Student: The target is a bacterial cupin: MSVDQHTHDQHTDGQNTDGQHQRTEQKSFSAPDETRSFERGVAEILTVGGTPIGRLTLQPGWRWSEHVKAIAGTELCEAPHFQYHVSGELGILMADGTELVARPGDVTSLPEGHDAWVIGDEPVVVVDWWGASNYAKP

The starting minibinder is: RVRWSAEVYNVRRNDDGDIVANVYPRNEDNNVSYLAVGTFRRDPDEPRAMRATVEVPDFPSDLSLYLREDGDRLFFELRLDGEVVFYAEVDR

Predicted starting complex, target first:
Amino acid sequence: MSVDQHTHDQHTDGQNTDGQHQRTEQKSFSAPDETRSFERGVAEILTVGGTPIGRLTLQPGWRWSEHVKAIAGTELCEAPHFQYHVSGELGILMADGTELVARPGDVTSLPEGHDAWVIGDEPVVVVDWWGASNYAKP
Amino acid sequence: RVRWSAEVYNVRRNDDGDIVANVYPRNEDNNVSYLAVGTFRRDPDEPRAMRATVEVPDFPSDLSLYLREDGDRLFFELRLDGEVVFYAEVDR
């Protein structure tokens, strides 16, 4: 019993890590809790079940190292990602040289240290569980 | 009317001598933020001010970003239809 209790204050995404599920929630990305717009992209963020989740929409021509790097202040994206790829094709280059192309239906688990870009003329839409709360954040 | 705030940081100069800053306006009513790098160039219509250009989708057309000089001090201004709705002094 005592292991299941935590004190919650102004929520950060990590404070609800005790595994306790308190109540039924339903939210929609059509009414996000927060929206962050950046060059050629937007992140829509929900907090559901104490966990942040984001939907990123990235336009053709988008590249993290061109459009987000200056905001983040790092050479590579340092947010780890756990993502479901909804639409479009996303090129990914990891710091270790690994290259991926993620396509609709793919699930990716990316450690920190990567660059990414939209391939082709279709926008990329991804749903992201781990990196959403910090995406394009100073 | 809509409440706006902003964060301004990482103020620097580019190779052309323009002031560049990270600018993070937020609409406090709907919690929409615009995360931009603004390049501030002299505004021909306001000699003591510089206006930024930004490349952010859906950036409000009635919102503009200025740096205004006042002696040796520099102030960021967020203007809505030309009216200053948020300002802060910035370090060079």
């Amino acid at each position: 019993m005592s292991v299941d209790q935590h004190t919650h204050d102004q929520h950060t995404d990590g404070q609800n890590t005790d595994g306790q599920h308190q109540r039924t929630e339903q939210k929609s990305f059509s009414a996000p809790d927060e929206t962050r717009s950046f060059e050629r992209g937007v992140a829509e963020i929900l907090t559901v079940g104490g966990t942040p989740i984001g939907r990123l929409t990235l336009q053709p021509g988008w590249r993290w190292s061109e459009h987000v790097k200056a905001i983040a202040g790092t050479e590579l994206c340092e947010a780890p990602h756990f993502q479901y790829h909804v639409s479009g094709e996303l090129g990914i280059l990891m710091a270790d040289g690994t290259e991926l192309v993620a396509r609709p239906g793919d699930v990716t688990s990316l450690p920190e240290g990567h660059d990414a870009w939209v391939i082709g003329d279709e926008p990329v839409v991804v749903v992201d569980w781990w990196g959403a709360s910090n995406y394009a954040k100073p | 009317r809509v409440r706006w705030s902003a964060e301004v940081y990482n103020v620097r100069r580019n190779d052309d001598g323009d002031i560049v800053a990270n600018v993070y306006p937020r609409n406090e009513d709907n919690n929409v933020s615009y995360l931009a790098v603004g390049t501030f160039r002299r505004d021909p219509d306001e000699p003591r001010a510089m206006r930024a250009t930004v490349e952010v989708p859906d950036f409000p057309s009635d919102l503009s970003l200025y740096l205004r000089e006042d002696g040796d001090r520099l102030f960021f201004e967020l203007r809505l239809d030309g009216e200053v709705v948020f300002y802060a002094e910035v370090d060079r």

Tutor: Every structure and binding effect here comes from computation, not measurement.

Student: The first round changes binder Tyr34 to Lys, Glu55 to Asp and Pro57 to Lys. Tyr34 rests on target Ser37, and the other two on target Glu39. What is the net effect on binding?

Tutor: A large predicted loss, with no reliable pose. Lysine near Glu39 sounds attractive, but losing aromatic packing and proline's rigidity may cost more. The starting design remains the parent, our best so far.

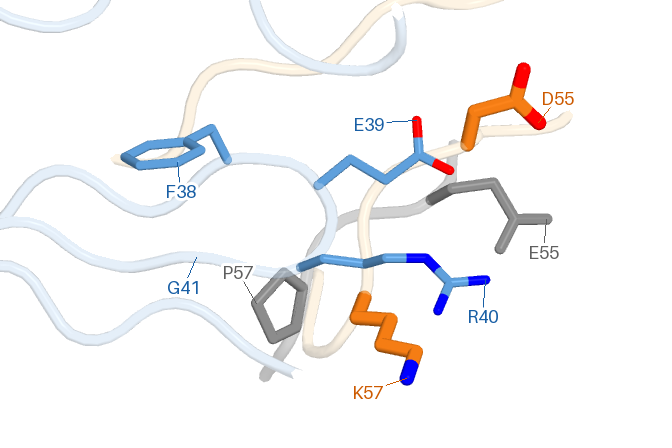
Glu55 to Asp and Pro57 to Lys, overlaid on the parent's pose near target Glu39 and Arg40, with old side chains gray, new ones orange and target residues blue. The close-ups each come from a single predicted structure, whose polar contacts are dashed; the discussion ignores those that don't recur across predictions.

Student: Does binding rise after Glu7 to Gln, Tyr34 to Arg and Glu55 to Arg? Glu7 grazes target Pro138, Tyr34 meets target Ser37, and Glu55 sits by the like-charged target Glu39.

Tutor: No, predicted binding falls sharply, again without a trustworthy pose. Both rounds replace Tyr34 and Glu55, so either could matter; removing a charge clash is not enough here.

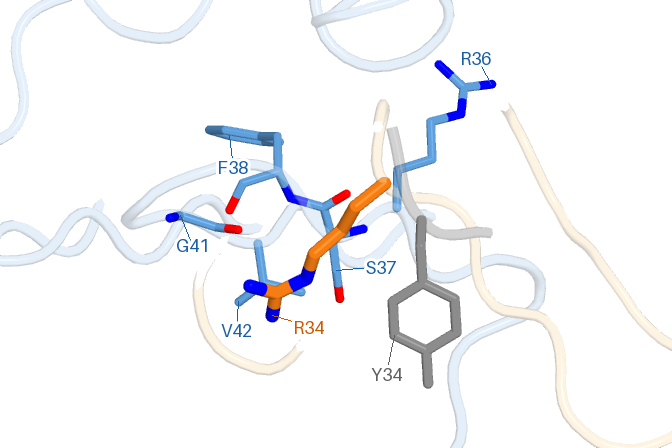
Tyr34 to Arg, overlaid on the parent's pose near target Arg36, Ser37 and Phe38.

Student: Is Tyr9 to Gln with Gly38 to Ala worth synthesizing for tighter binding? Tyr9 lies against target Pro138; Gly38 has no lasting target contact.

Tutor: Likely so: predicted binding improves, and this becomes the parent. Gln9 only brushes Pro138 and Ala38 stays clear, but binder Arg26 gains a salt bridge to target Glu34, and binder Pro57 a backbone hydrogen bond to target Ser37. Perhaps the binder seats better, or alanine steadies its strand.

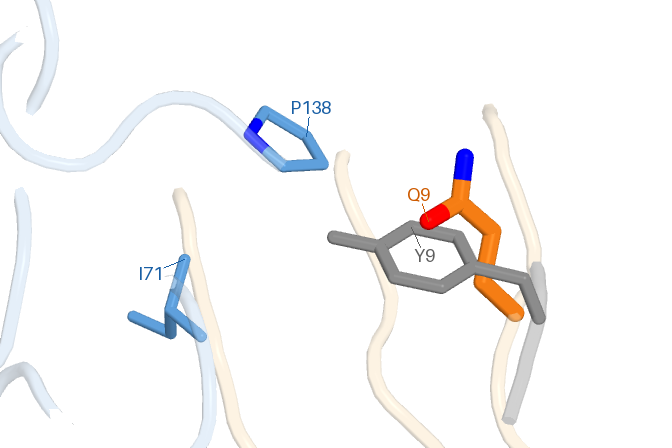
Tyr9 to Gln near target Ile71 and Pro138.

Student: Do Tyr24 to Phe and Leu35 to Ala do anything to binding? Tyr24 touches target Ile71 and Pro138. Leu35 touches target Arg36 and Ala136, and pairs its backbone with target Ser37.

Tutor: Yes, they strengthen it in the prediction, and both are kept. Phe24 adds target Lys137 to its contacts. Ala35 keeps the pairing and trades Arg36 for Ile71, which binder Asn22 and Val37 now also reach. Trimming the side chains may let the surfaces close around Ile71.

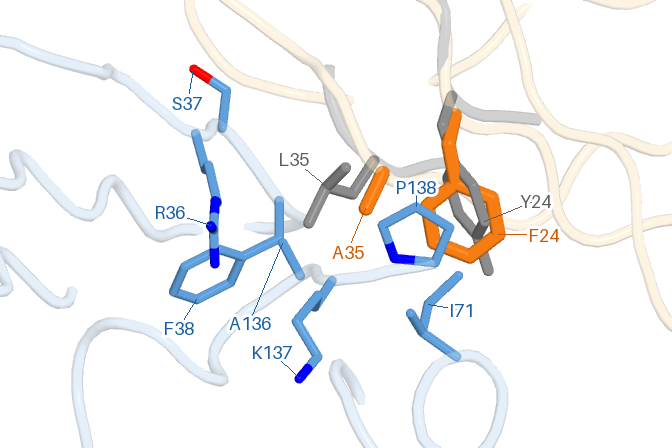
Leu35 to Ala and Tyr24 to Phe among target Arg36, Ile71, Ala136 and Pro138.

Student: Asn22 hydrogen-bonds to the backbone of target Ala70 and touches target Ile71; Val32 lies on target Thr35. Is Asn22 to Ile with Val32 to Thr stronger or weaker than the parent?

Tutor: Weaker, as modelled. Ile22 and Thr32 keep the packing, but isoleucine's side chain cannot hydrogen-bond, and binder Val37 slips off Ile71. The missing bond to Ala70 is a plausible cause, though Thr32 may contribute.

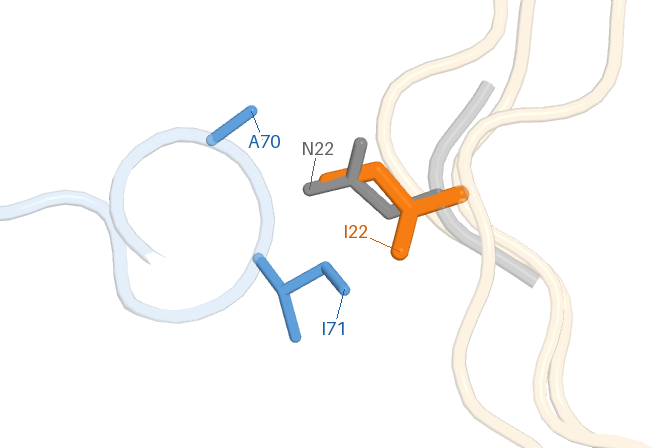
Asn22 to Ile beside target Ala70 and Ile71.

Student: What is the net effect of Asp58 to Leu and Tyr66 to Trp? Neither old residue holds a steady target contact.

Tutor: A predicted gain, so both carry forward. Loop residue Leu58 now settles on target Val42, a nonpolar partner better suited to leucine than to charged aspartate. Trp66 stays off the target, so any contribution from it would be indirect.

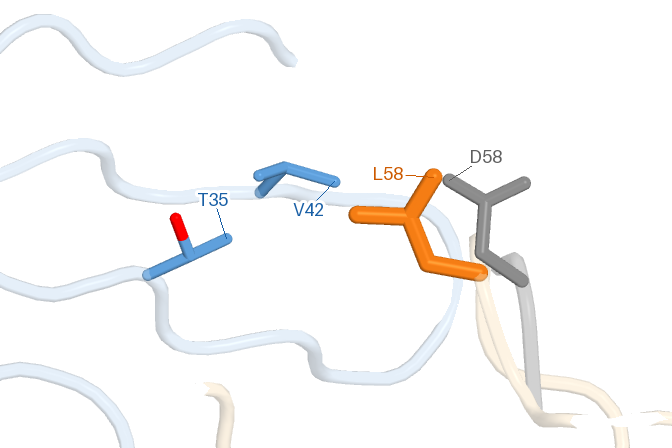
Asp58 to Leu with target Thr35 and Val42.

Student: Does binding rise with Val32 to Thr, Val37 to Ala and Val54 to Lys? Val32 meets target Thr35, Val37 skims target Ala70 and Ile71, and Val54 has no regular partner.

Tutor: No, it is computed to fall. The changed positions keep their contact patterns, and binder Leu58 gains target Phe38. However, binder Asn22 leaves Ile71, Val56 leaves Phe38, and Pro57 loses its bond to target Ser37. That suggests a subtly shifted fit, with no single culprit.

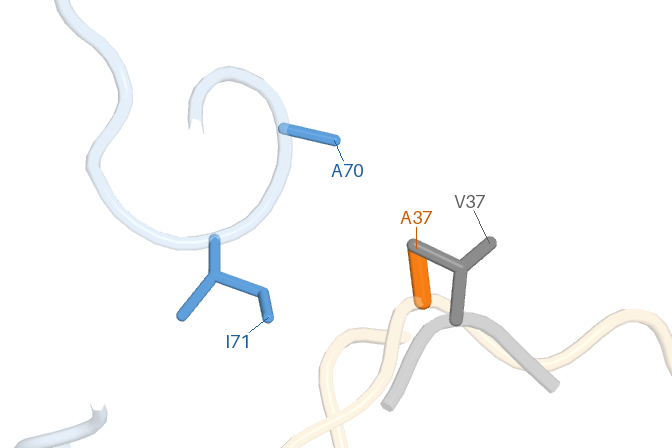
Val37 to Ala near target Ala70 and Ile71.

Student: Is Gln9 to Met with Leu58 to Gln worth making? In this parent, Gln9 rests on target Pro138 and Leu58 on target Val42.

Tutor: No, it is expected to bind worse. Met9 still meets Pro138, while Gln58 loses steady contact with the target. Giving up the nonpolar contact with Val42 is the likelier explanation.

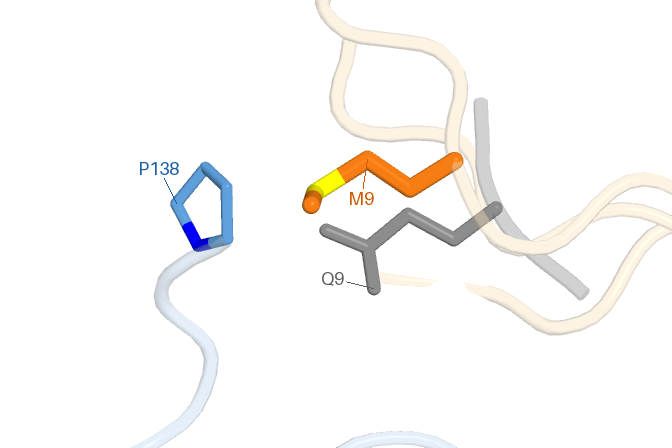
Gln9 to Met beside target Pro138.

Student: Phe24 spans target Ile71, Lys137 and Pro138. Asn31 hydrogen-bonds to the backbone of target Asp33, touches target Glu34 and pairs with target Thr35. Do Phe24 to Leu and Asn31 to His affect binding?

Tutor: Yes, they weaken predicted binding. Leu24 reaches only Pro138, and His31 keeps only the backbone pairing. Binder Glu7 and Ala35 also lose target Pro138 and Ala136, respectively. Both a broad ring and asparagine's compact amide probably fit their sites better.

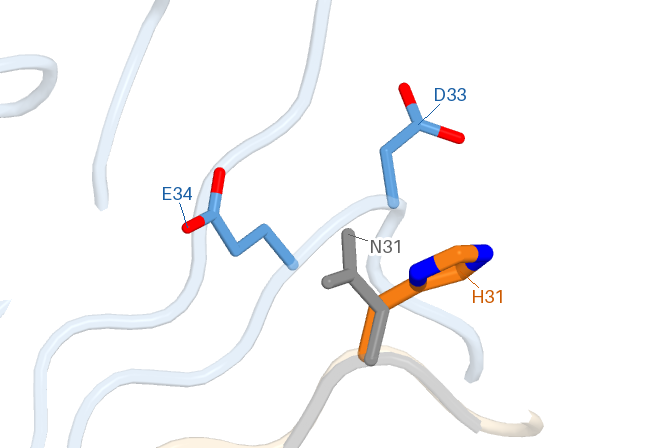
Asn31 to His near target Asp33 and Glu34.

Student: Is Phe24 to Ala with Ala36 to Ile a stronger or weaker binder? Phe24 covers that same patch, while Ala36 hardly reaches target Ile71.

Tutor: Much weaker by prediction, and no dependable pose emerges. Alanine removes the ring altogether, probably leaving a gap between target Ile71 and Pro138, although this round cannot separate that from the effect of Ile36.

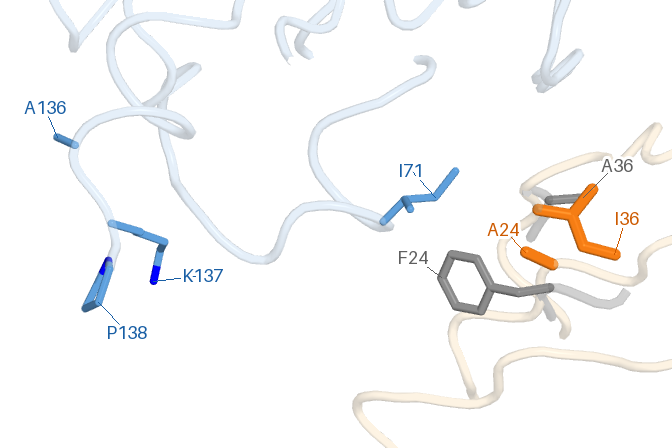
Phe24 to Ala and Ala36 to Ile with target Ile71, Ala136, Lys137 and Pro138.

Student: What is the net effect of Asn31 to Leu and Ser33 to Ala? Asn31 engages target Asp33, Glu34 and Thr35; Ser33 pairs its backbone with target Thr35 and Ser37.

Tutor: A large computed loss, leaving the pose uncertain. Leucine cannot replace the amide's hydrogen bond to Asp33. Alanine could still pair through its backbone, but it favors strands only weakly and lacks serine's hydroxyl, so either change may unsettle this edge.

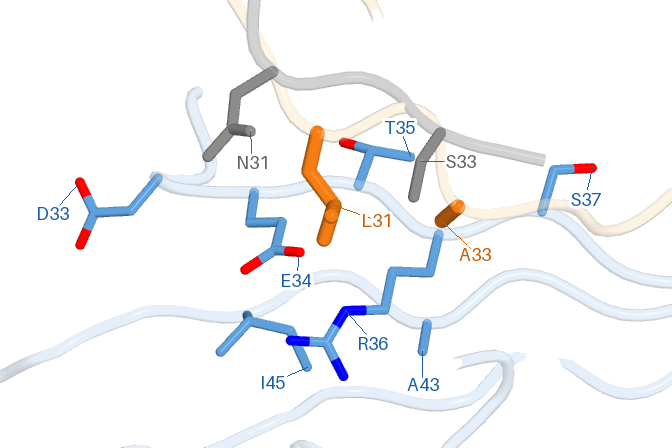
Asn31 to Leu and Ser33 to Ala, overlaid on the parent's pose along target Asp33 to Ser37.

Student: Does binding rise after Phe24 to Trp and Met50 to Phe? Phe24 sits on target Ile71, Lys137 and Pro138; Met50 makes no persistent target contact.

Tutor: No, predicted binding stays about flat, and the parent stands. Trp24 keeps the packing and hydrogen-bonds to the backbone of target Ala136 and Lys137, but binder Gln9 loses Pro138. Phe50 remains off the interface. The gains and losses may cancel.

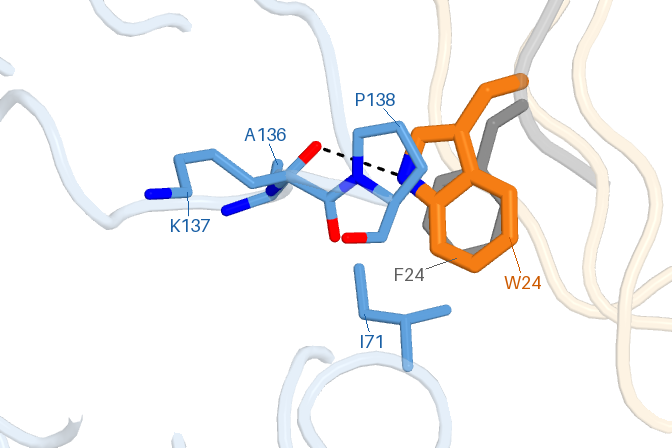
Phe24 to Trp among target Ile71, Ala136, Lys137 and Pro138.

Student: Is Arg26 to Met with Ser33 to Pro worth synthesizing? Arg26 forms the salt bridge to target Glu34, and Ser33 pairs with target Thr35 and Ser37.

Tutor: No, it is predicted to bind far worse, with no credible pose. Methionine has no charge for the bridge, and proline lacks the backbone NH that strand pairing uses. Either loss could be costly.

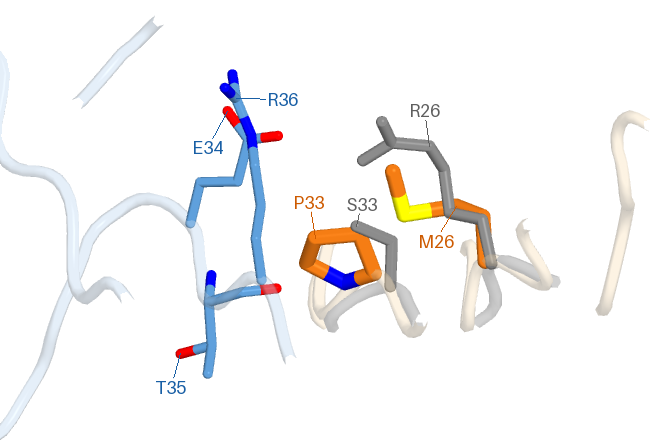
Ser33 to Pro and Arg26 to Met, overlaid on the parent's pose by target Glu34, Thr35 and Arg36.

Student: Does Phe24 to Trp do anything alongside Leu58 to Arg? Phe24 occupies its patch around target Pro138, and Leu58 leans on target Val42.

Tutor: Not really; the pair is modelled as neutral and is not kept. Trp24 makes the same backbone bonds, and binder Gln9 again loses Pro138. Arg58 keeps Val42, probably through its long carbon stem, and adds a salt bridge to target Glu44. Exposed polar bonds may gain little, since they compete with water.

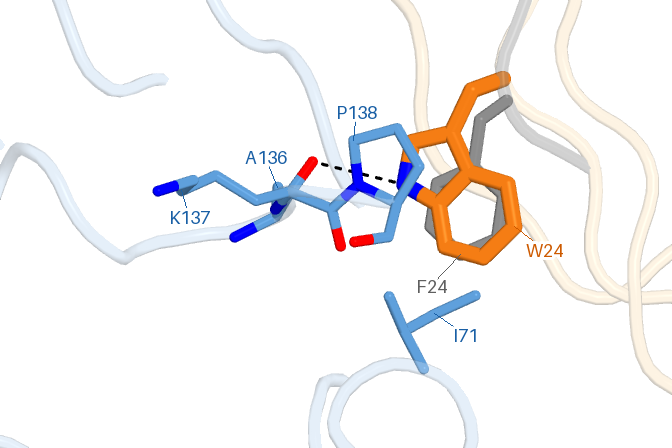
Phe24 to Trp with target Ile71 and Ala136 to Pro138.

Student: Is the variant with Ala36 to Ile, Val37 to Ala and Phe59 to Trp stronger or weaker? Ala36 grazes target Ile71, Val37 grazes target Ala70 and Ile71, and Phe59 has no stable target contact.

Tutor: Stronger, in the prediction, and it becomes the parent. The contacts stay much the same, so they do not explain it. Ile36 and Ala37 each appeared in a losing round, which shows why a combination's result cannot be pinned on every member.

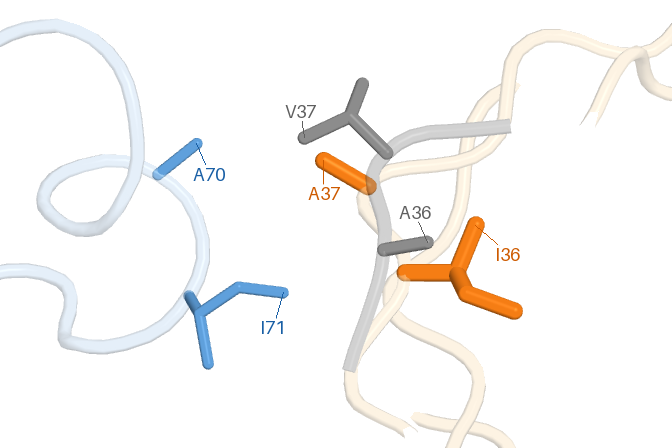
Val37 to Ala and Ala36 to Ile near target Ala70 and Ile71.

Student: What is the net effect of Ala37 to Val and Leu58 to Val? Ala37 lightly touches target Ala70 and Ile71, while Leu58 sits on target Val42.

Tutor: A predicted loss. Val37 packs against Ile71, but Val58 only skims target Ser37 and Val42. Valine may be too short at 58, though the reversal at 37 could also matter.

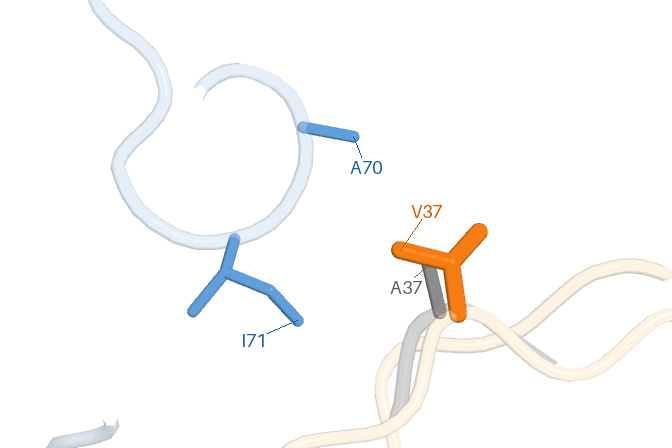
Ala37 to Val beside target Ala70 and Ile71.

Student: Does binding rise after Asn31 to Asp and Pro57 to Leu? Asn31 engages target Asp33, Glu34 and Thr35. Pro57 has a backbone bond to target Ser37 and lies against target Arg40, Gly41 and Val42.

Tutor: No, modelled binding falls. Leu57 preserves proline's contacts, but Asp31 keeps only the Thr35 pairing. Binder Glu55 gains target Glu39, while Glu7 loses target Pro138. Aspartate cannot donate asparagine's hydrogen bond and brings negative charge near acidic residues, making it the likelier cause.

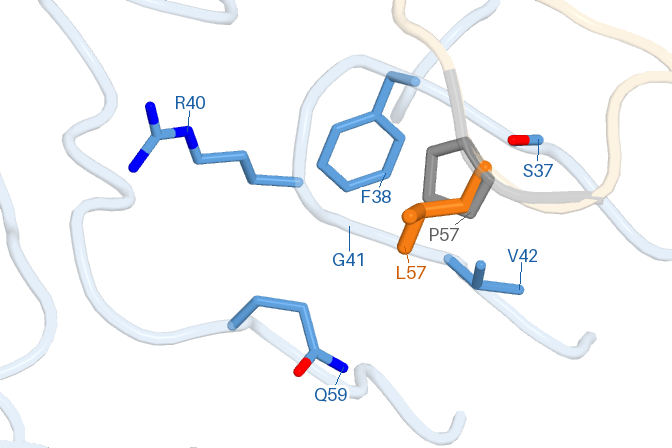
Pro57 to Leu with target Ser37, Arg40, Gly41 and Val42.

Student: Which design is best overall?

Tutor: The one from the round that introduced Trp59. It is predicted to bind far better than the start, with a confidently modelled interface, and carries the changes to Gln9, Phe24, Ala35, Ile36, Ala37, Ala38, Leu58, Trp59 and Trp66.

Its sequence is: RVRWSAEVQNVRRNDDGDIVANVFPRNEDNNVSYAIAATFRRDPDEPRAMRATVEVPLWPSDLSLWLREDGDRLFFELRLDGEVVFYAEVDR

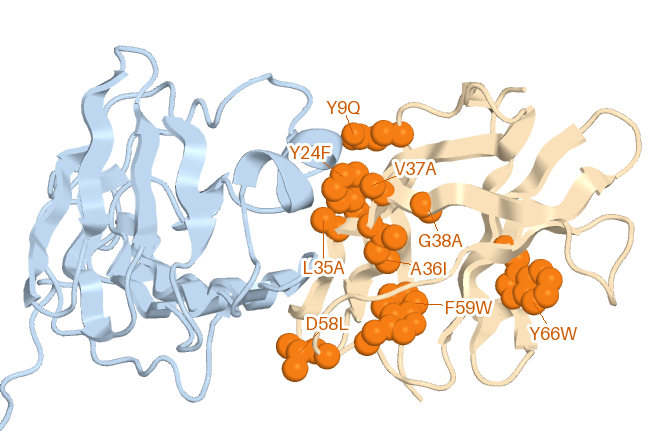
The final complex, with the target pale blue, the binder pale orange and side chains that differ from the start as orange spheres.

Student: What does this target want from a binder?

Tutor: The predictions favor a strand, binder residues 31 to 35, paired backbone to backbone with target Thr35 and Ser37. Along it they favor Asn31 bonding to target Asp33, Val32 and Tyr34 packing on the target strand, Ser33, and a small alanine at 35.

Around that strand, they favor an aromatic ring at binder position 24 across target Ile71, Lys137 and Pro138, with phenylalanine sufficient. Binder Asn22 supplies a hydrogen bond to target Ala70, and Arg26 a positive charge for target Glu34. In the binder's loop, Val56 covers target Phe38, Pro57 lies along target Arg40 to Val42, and position 58 needs enough nonpolar length to reach Val42.

They disfavor proline in the paired strand, positive residues at 34, shrinking 24, replacing Asn22 or Asn31, and glutamine or valine at 58. Since every change came in combination, each of these preferences is an inference.